A tryptophan on a strand is the only aromatic residue at the site where a nanobody meets its target, a PASTA domain-containing protein from Mycobacteriaceae. All structures and binding outcomes described here are computed predictions, not measurements.

Target sequence: MVVPTSAPTRSWTMPDLTGRNLQAAQDAIQALTNDEVFFTSSTDLTGRGRNQVLDRNWQVCTSTPAPGATFTKDTAINFGVVRVDTERCP

Starting nanobody: QVQLQESGGGLVQPGGSLRLSCAASGFTGSSVMMSWVRQAPGEGREWVSFIDDNSGKTYYADSVKGRFTIARDNVKNTLYLLMDSLKSDDTAVYYCAKLVEDSGSKFKLYWGQGTQVTVSS

In silico complex, binder last:
Amino acid sequence: MVVPTSAPTRSWTMPDLTGRNLQAAQDAIQALTNDEVFFTSSTDLTGRGRNQVLDRNWQVCTSTPAPGATFTKDTAINFGVVRVDTERCP
Amino acid sequence: QVQLQESGGGLVQPGGSLRLSCAASGFTGSSVMMSWVRQAPGEGREWVSFIDDNSGKTYYADSVKGRFTIARDNVKNTLYLLMDSLKSDDTAVYYCAKLVEDSGSKFKLYWGQGTQVTVSS
């Protein structure tokens, strides 16, 4: 496999990460962007304002930008989440 | 050994059509998405289209909607891009890219070597 290591990447497309745990979703974005997008944020969709301390305990229900949308290194990425196994996506 | 091999590029006049193929072999992890990415001369890479491997849903950049169609043959492990109504702005090297998740939630993006599409009168 040959990767064009000197070619700049102008944009990426948001994959559909719904149903994955939050840690996996963050790891997928890092892999997709070769760590050019290293940080993402998350929001508790239940309205309870809980902090996502251990990301594998949360599942992704939504993303901004939405699946299929174009993003760049400057785009803020947020995952809407609920707890795995005990909560359902709204 | 994992491989993505593109083919089907060539020289075509504006308004013409091409079908690109990307044969995938050697992959053992779960595919997350397969996509077509293009790079025009002097430009950065641009995602053109992708298919989500779980749902089978397809997505397109606005610049190609209505003209390009992505499709996959799961028996042959081959991704296609059917390109119609080609314009000079579509001139680029087209790459196949595959995002794979292995066990333990490790992800890797694999690239093919690219196939040249040139749209010129």
């Amino acid at each position: 496999m040959v990767v064009p290591t000197s070619a700049p990447t102008r944009s990426w497309t948001m994959p559909d990460l719904t149903g994955r745990n939050l840690q996996a979703a963050q790891d997928a974005i890092q892999a997709l962007t070769n760590d050019e997008v290293f940080f993402t944020s998350s929001t508790d969709l239940t309205g309870r304002g809980r902090n996502q301390v251990l990301d594998r305990n949360w599942q992704v229900c939504t993303s901004t930008p939405a699946p299929g949308a174009t993003f760049t290194k400057d785009t803020a990425i947020n995952f809407g989440v609920v707890r795995v196994d005990t909560e359902r996506c709204p | 050994q994992v491989q993505l091999q593109e083919s089907g590029g060539g020289l075509v006049q504006p308004g013409g059509s091409l079908r690109l193929s990307c044969a995938a072999s050697g992959f053992t992890g779960s595919s997350v998405m397969m996509s077509w990415v293009r790079q025009a001369p002097g430009e950065g890479r641009e995602w053109v289209s992708f298919i989500d491997d779980n749902s089978g849903k397809t997505y397109y950049a606005d610049s190609v909607k209505g003209r390009f169609t992505i499709a996959r043959d799961n028996v042959k492990n081959t991704l296609y891009l059917l390109m119609d109504s080609l314009k000079s702005d579509d001139t680029a090297v087209y790459y196949c890219a595959k995002l794979v998740e292995d066990s333990g939630s490790k992800f890797k993006l694999y690239w093919g070597q690219g196939t040249q599409v040139t749209v010129s009168s």

Residues are numbered sequentially along each chain, not by an antibody scheme. Each mutant is made from the running best nanobody and compared with it.

## Positions 34 and 105

Problem: Do Met34 to Ser and Ser105 to Gly together strengthen or weaken the complex?

Solution: They are predicted to strengthen it. Position 34 in CDR1 has no lasting target contact before or after. In CDR3, Ser105 grazes target Ala24 and Asp27, which glycine does not, while binder Phe107 gains packing against target Arg20. Glycine may let the loop settle differently, but neither mutation can be credited alone. Both are carried forward.

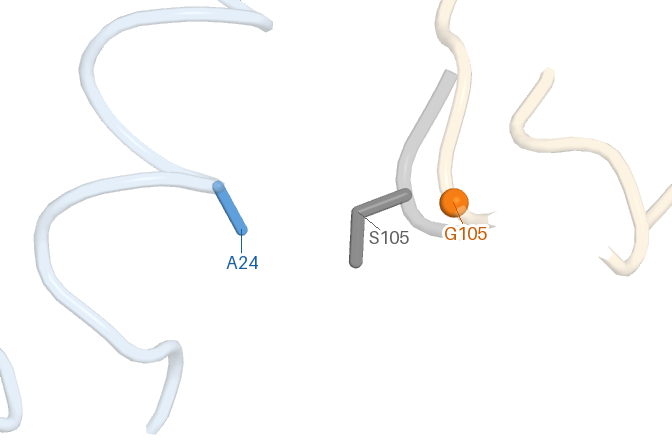
Ser105 to Gly beside target Ala24, with the old side chain gray, the new residue orange and the target blue. Here and below, any dashes link polar atoms that lie close in one sampled model; a bond that most other predictions lack is treated as absent in the text.

## Position 33

Problem: Determine whether binding rises after Met33 to Tyr.

Solution: No, predicted binding falls sharply. Met33 in CDR1 rests against target Pro15, whereas the mutant cannot be placed reliably. A rigid ring may not fit where flexible methionine does.

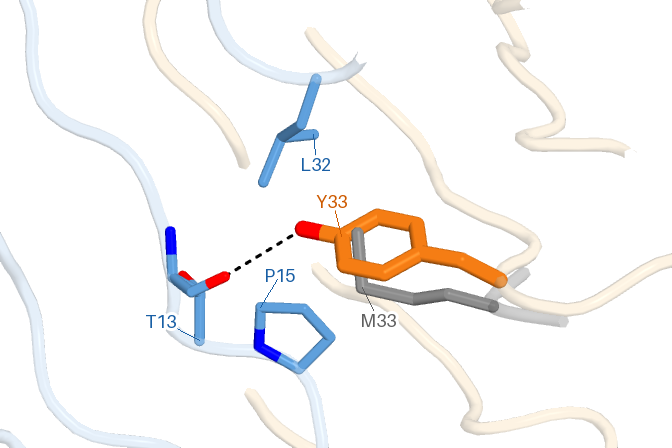
Met33 to Tyr with target Thr13, Pro15 and Leu32.

## Position 52

Problem: State whether Asp52 to Arg is favourable or unfavourable for binding.

Solution: Strongly unfavourable, as modelled. Asp52 in CDR2 lies near the similarly charged target Asp16, so reversing its charge looks attractive. Yet arginine yields no convincing complex, perhaps because it is too long for the space.

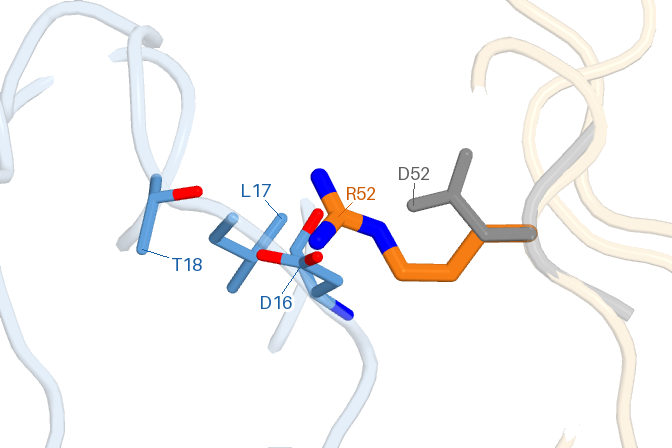
Asp52 to Arg, laid onto the earlier design's pose, with target Asp16, Leu17 and Thr18.

## Position 109

Problem: With Leu109 to Phe, is binding tightened or loosened?

Solution: Greatly loosened, by the look of the prediction. Leu109 in CDR3 makes a hydrophobic contact with target Leu32 on the helix. Phenylalanine, also nonpolar, leaves the binding mode uncertain, suggesting that shape matters here.

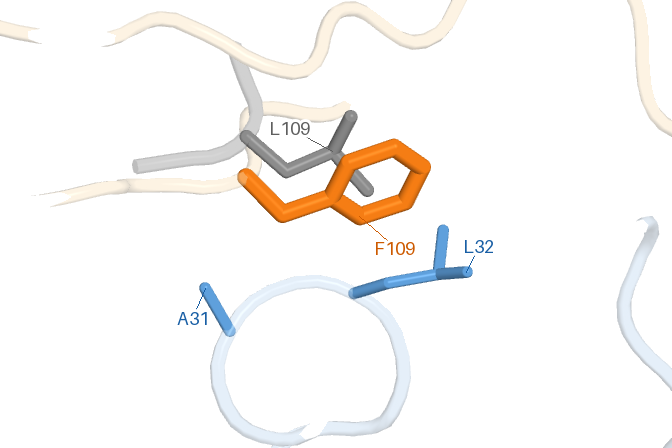
Leu109 to Phe with target Ala31 and Leu32.

## Position 107

Problem: Does Phe107 to Val impair binding?

Solution: Yes, predicted binding is badly impaired. This CDR3 ring covers target Arg20 and the target's helical Ala24, Asp27 and Ala28. With valine no dependable arrangement emerges, probably because it cannot span that surface.

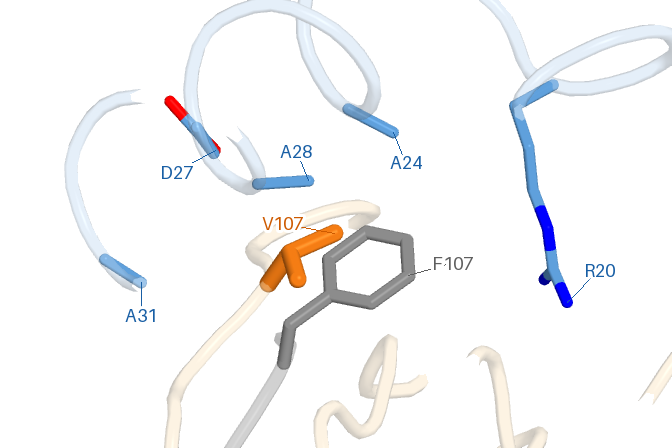
Phe107 to Val with target Arg20, Ala24, Asp27 and Ala28.

## Position 54

Problem: Comment on whether Asn54 to Arg favours or disfavours binding.

Solution: It favours binding in the model. Asn54 in CDR2 has no steady partner on the target. Arginine hydrogen-bonds to the backbone of target Asp16 and Thr18 and lies against target Arg20. These gains apparently outweigh having two positive charges close together, and the mutation joins the running best.

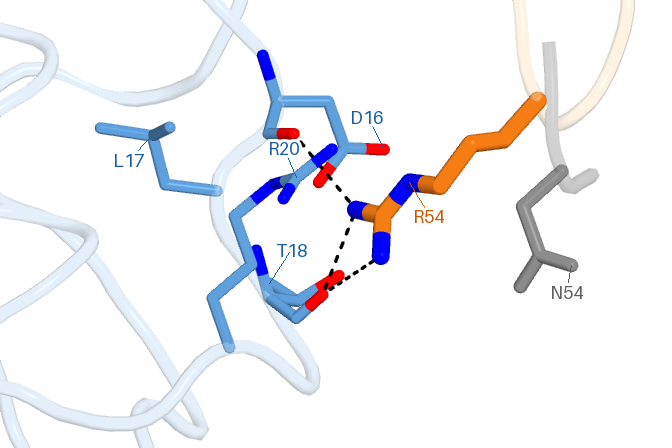
Asn54 to Arg with target Asp16, Thr18 and Arg20.

## Position 109 again

Problem: Does Leu109 to Val strengthen or weaken the complex?

Solution: It is predicted to weaken it. Valine still meets target Leu32, but being shorter it may pack less snugly. Together with the phenylalanine mutant, this suggests a space suited to leucine.

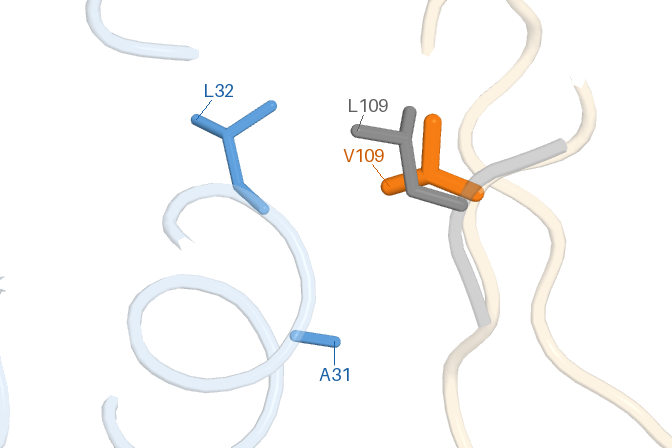
Leu109 to Val with target Ala31 and Leu32.

## Position 103

Problem: Determine whether binding rises after Ser103 to Pro.

Solution: No, computed binding stays about flat. Neither residue engages the target steadily, and CDR3 seems to tolerate a stiffer backbone here. The running best keeps serine.

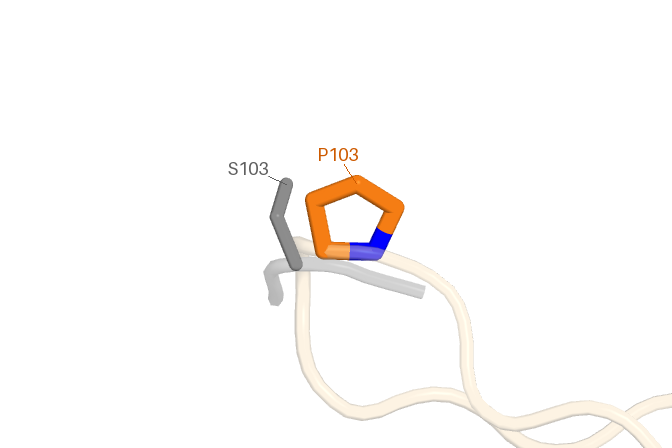
Ser103 to Pro, with no target residue near enough to draw.

## Position 99

Problem: State whether Leu99 to Trp is favourable or unfavourable for binding.

Solution: Highly unfavourable, by prediction. Leu99 in CDR3 only brushes target Ala28, Ala31 and Leu32, which might suggest room to grow. The mutant finds no trustworthy fit, however, so tryptophan may overfill the gap.

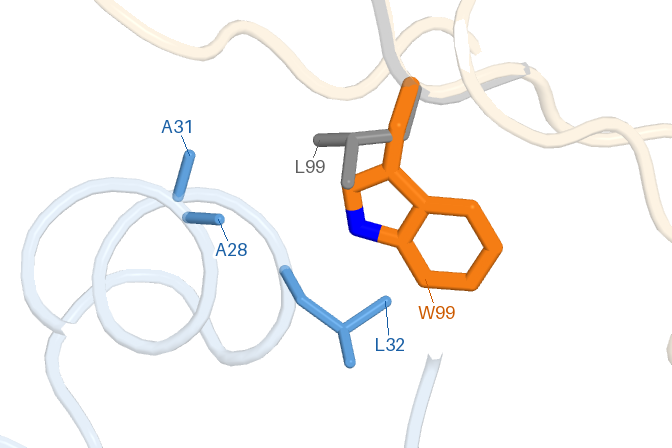
Leu99 to Trp, laid onto the earlier design's pose, with target Ala28, Ala31 and Leu32.

## Position 54 again

Problem: With Arg54 to His, is binding tightened or loosened?

Solution: Loosened, the model suggests. The hydrogen bonds to the target backbone at Asp16 and Thr18 disappear, as does the packing against target Arg20. Histidine, like the original asparagine, seems too short to reach.

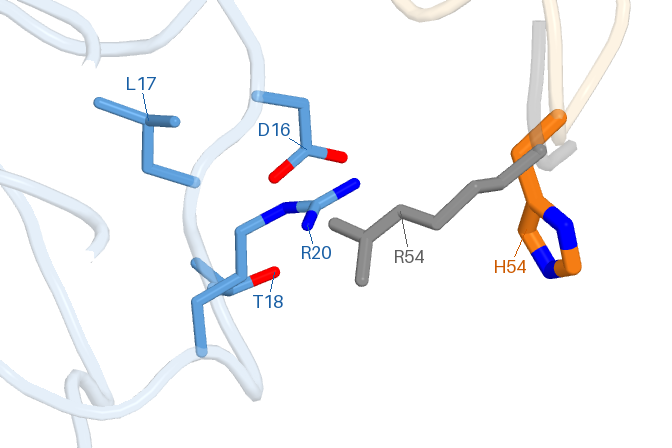
Arg54 to His with target Asp16, Thr18 and Arg20.

## Position 99 again

Problem: Does Leu99 to Asp impair binding?

Solution: Yes, binding is expected to suffer severely. Leucine's light contact with target Ala28, Ala31 and Leu32 gives way to a poorly defined complex. Burying a charge beside these nonpolar residues is probably costly.

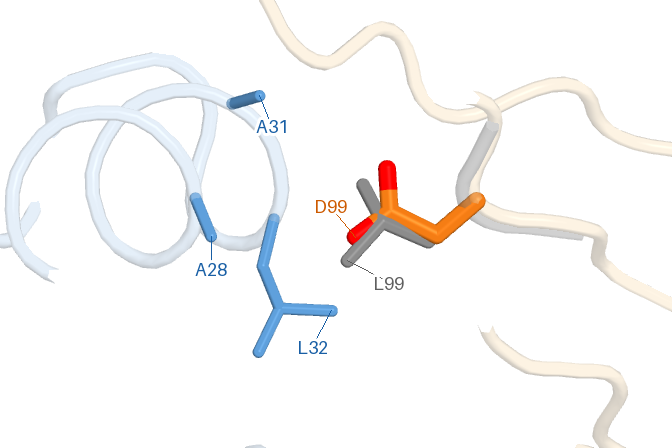
Leu99 to Asp, laid onto the earlier design's pose, with target Ala28, Ala31 and Leu32.

## Positions 33 and 54

Problem: Comment on whether Met33 to Val with Arg54 to Thr favours or disfavours binding.

Solution: The pair strongly disfavours predicted binding, and the nanobody's placement becomes uncertain. Both replacements are short and branched, so they may miss methionine's contact with target Pro15 and arginine's bonds to the target backbone. Their separate effects are unknown.

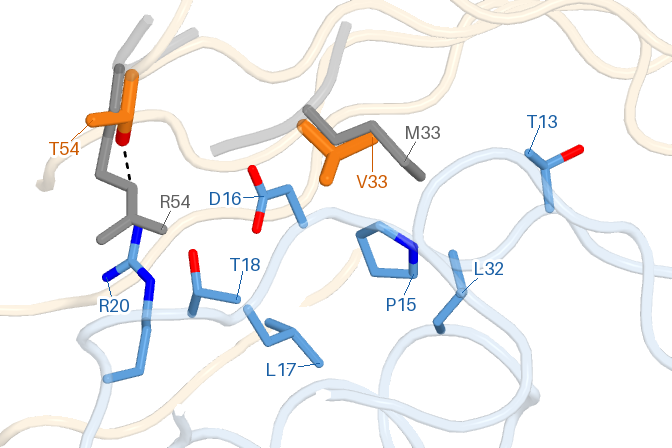
Met33 to Val and Arg54 to Thr with target Pro15, Asp16, Thr18, Arg20 and Leu32.

## Positions 50 and 101

Problem: Do Phe50 to Gln and Glu101 to Asp together strengthen or weaken the complex?

Solution: They weaken the modelled complex greatly. Phe50 in CDR2 lies against target Thr13, Met14, Pro15 and Gly68. Glutamine keeps only the Thr13 packing and adds a hydrogen bond to the target's Met14 backbone. In CDR3, Asp101 preserves the salt bridge to target Arg20, and Leu99 gains contact with target Pro15. Losing the ring or shortening the acid could be responsible, but the contacts do not explain so large a drop.

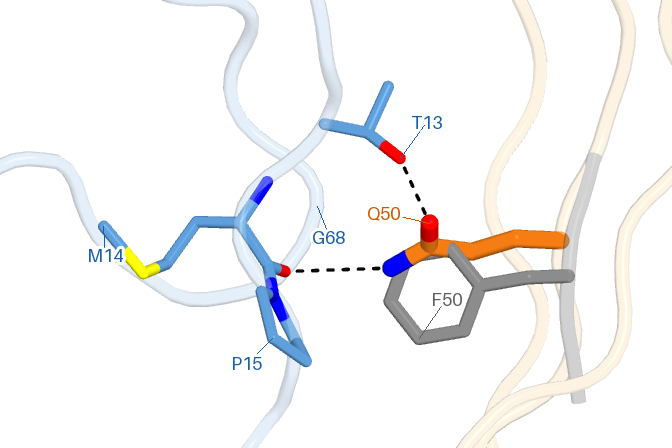
Phe50 to Gln with target Thr13, Met14, Pro15 and Gly68.

## Position 50 alone

Problem: Determine whether binding rises after Phe50 to His.

Solution: Yes, predicted binding rises. Histidine gives up target Met14, Pro15 and Gly68, but stays against target Thr13 and hydrogen-bonds to it. Elsewhere, binder Met33 reaches target Leu32, and the nanobody framework engages target Arg10 through a salt bridge from Glu43 and a backbone-to-backbone hydrogen bond from Arg45. A smaller, polar ring may let the whole nanobody seat better. This mutant becomes the running best.

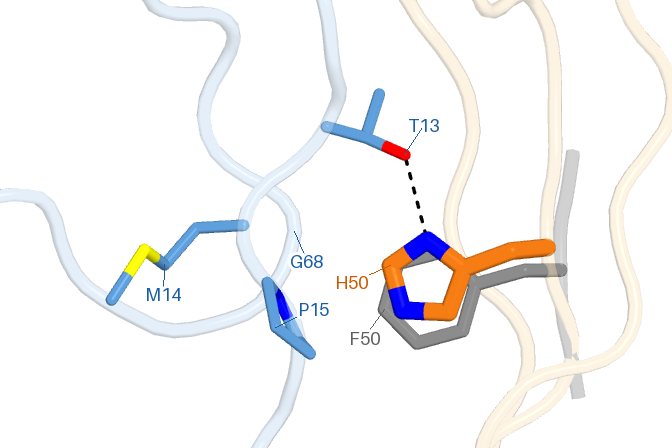
Phe50 to His with target Thr13, Met14, Pro15 and Gly68.

## Position 52 again

Problem: State whether Asp52 to Arg is favourable or unfavourable now that the binder carries His50 and Arg54.

Solution: Very unfavourable in the prediction, as before. Aspartate still sits near target Asp16, yet arginine again gives no credible docking. Its new neighbours apparently do not make room for it.

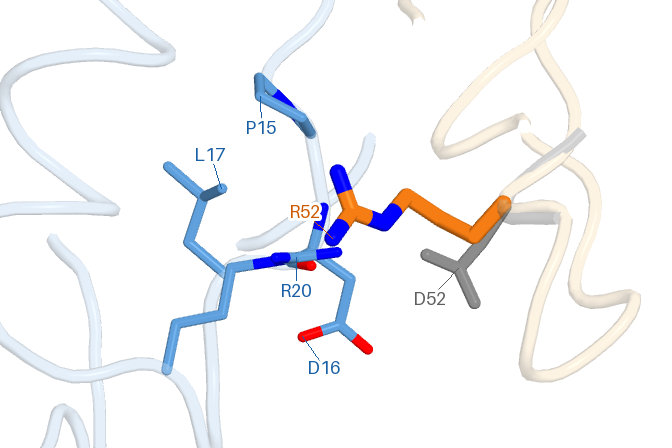
Asp52 to Arg, laid onto the earlier design's pose, with target Pro15, Asp16, Leu17 and Arg20.

## Positions 52 and 59

Problem: With Asp52 to Pro and Tyr59 to His, is binding tightened or loosened?

Solution: Much loosened, as computed. Proline removes the like charge near target Asp16 but makes no stable contact. Also in CDR2, Tyr59 covers target Pro67 and Gly68, while histidine keeps only Gly68. Binder Trp47 and Arg54 lose their hydrogen bonds to the backbone of target Ser11 and Asp16, respectively. New packing of binder Met33, His50 and Leu99 against target Thr13, Gly68 and Pro15 does not compensate. Proline may distort the loop, though neither mutation is tested alone.

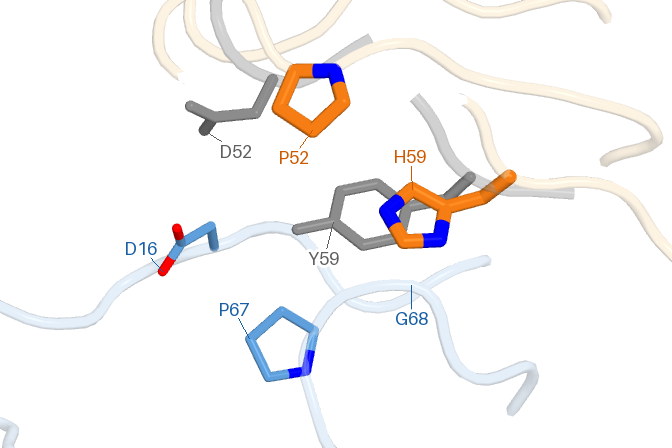
Asp52 to Pro and Tyr59 to His with target Asp16, Pro67 and Gly68.

## What this target wants

The best design overall carries Met34 to Ser, Phe50 to His, Asn54 to Arg and Ser105 to Gly. It is predicted to bind far better than the starting nanobody, and its interface is modelled with confidence.

Final sequence: QVQLQESGGGLVQPGGSLRLSCAASGFTGSSVMSSWVRQAPGEGREWVSHIDDRSGKTYYADSVKGRFTIARDNVKNTLYLLMDSLKSDDTAVYYCAKLVEDSGGKFKLYWGQGTQVTVSS

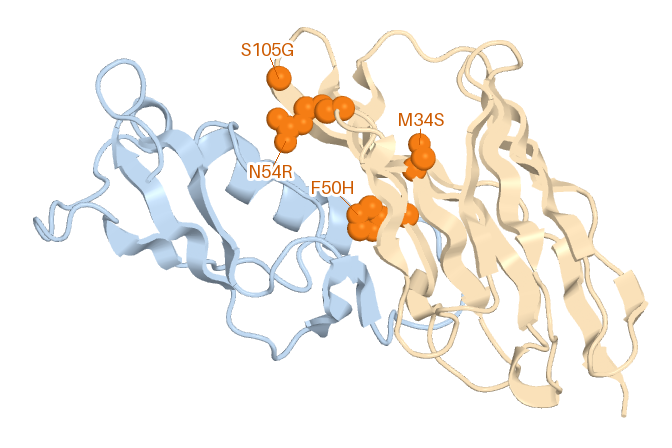
The final complex, with the target pale blue, the binder pale orange and side chains that differ from the start as orange spheres.

Along the target's helix, the predictions favour closely fitted nonpolar side chains: a broad ring at binder position 107 and leucines at 99 and 109, with flexible Met33 spanning target Pro15 and Leu32. Along the target's strand and following loop, they favour a small hydrogen-bonding ring at binder position 50 and a long arginine at 54 that reaches the backbone.

The best design also keeps Tyr59 against target Pro67 and Gly68, and Glu101 paired with target Arg20. Its framework, untested by mutation, adds backbone hydrogen bonds from Arg45 and Trp47, packing of Trp47 against target Trp12, and salt bridges from Glu43 and Glu46 to target Arg10.

The predictions argue against bulky aromatics at binder positions 33, 99 and 109, shorter side chains at 54, 107 and 109, and an acid at 99. They also disfavour arginine at 52, however inviting the nearby target aspartate looks.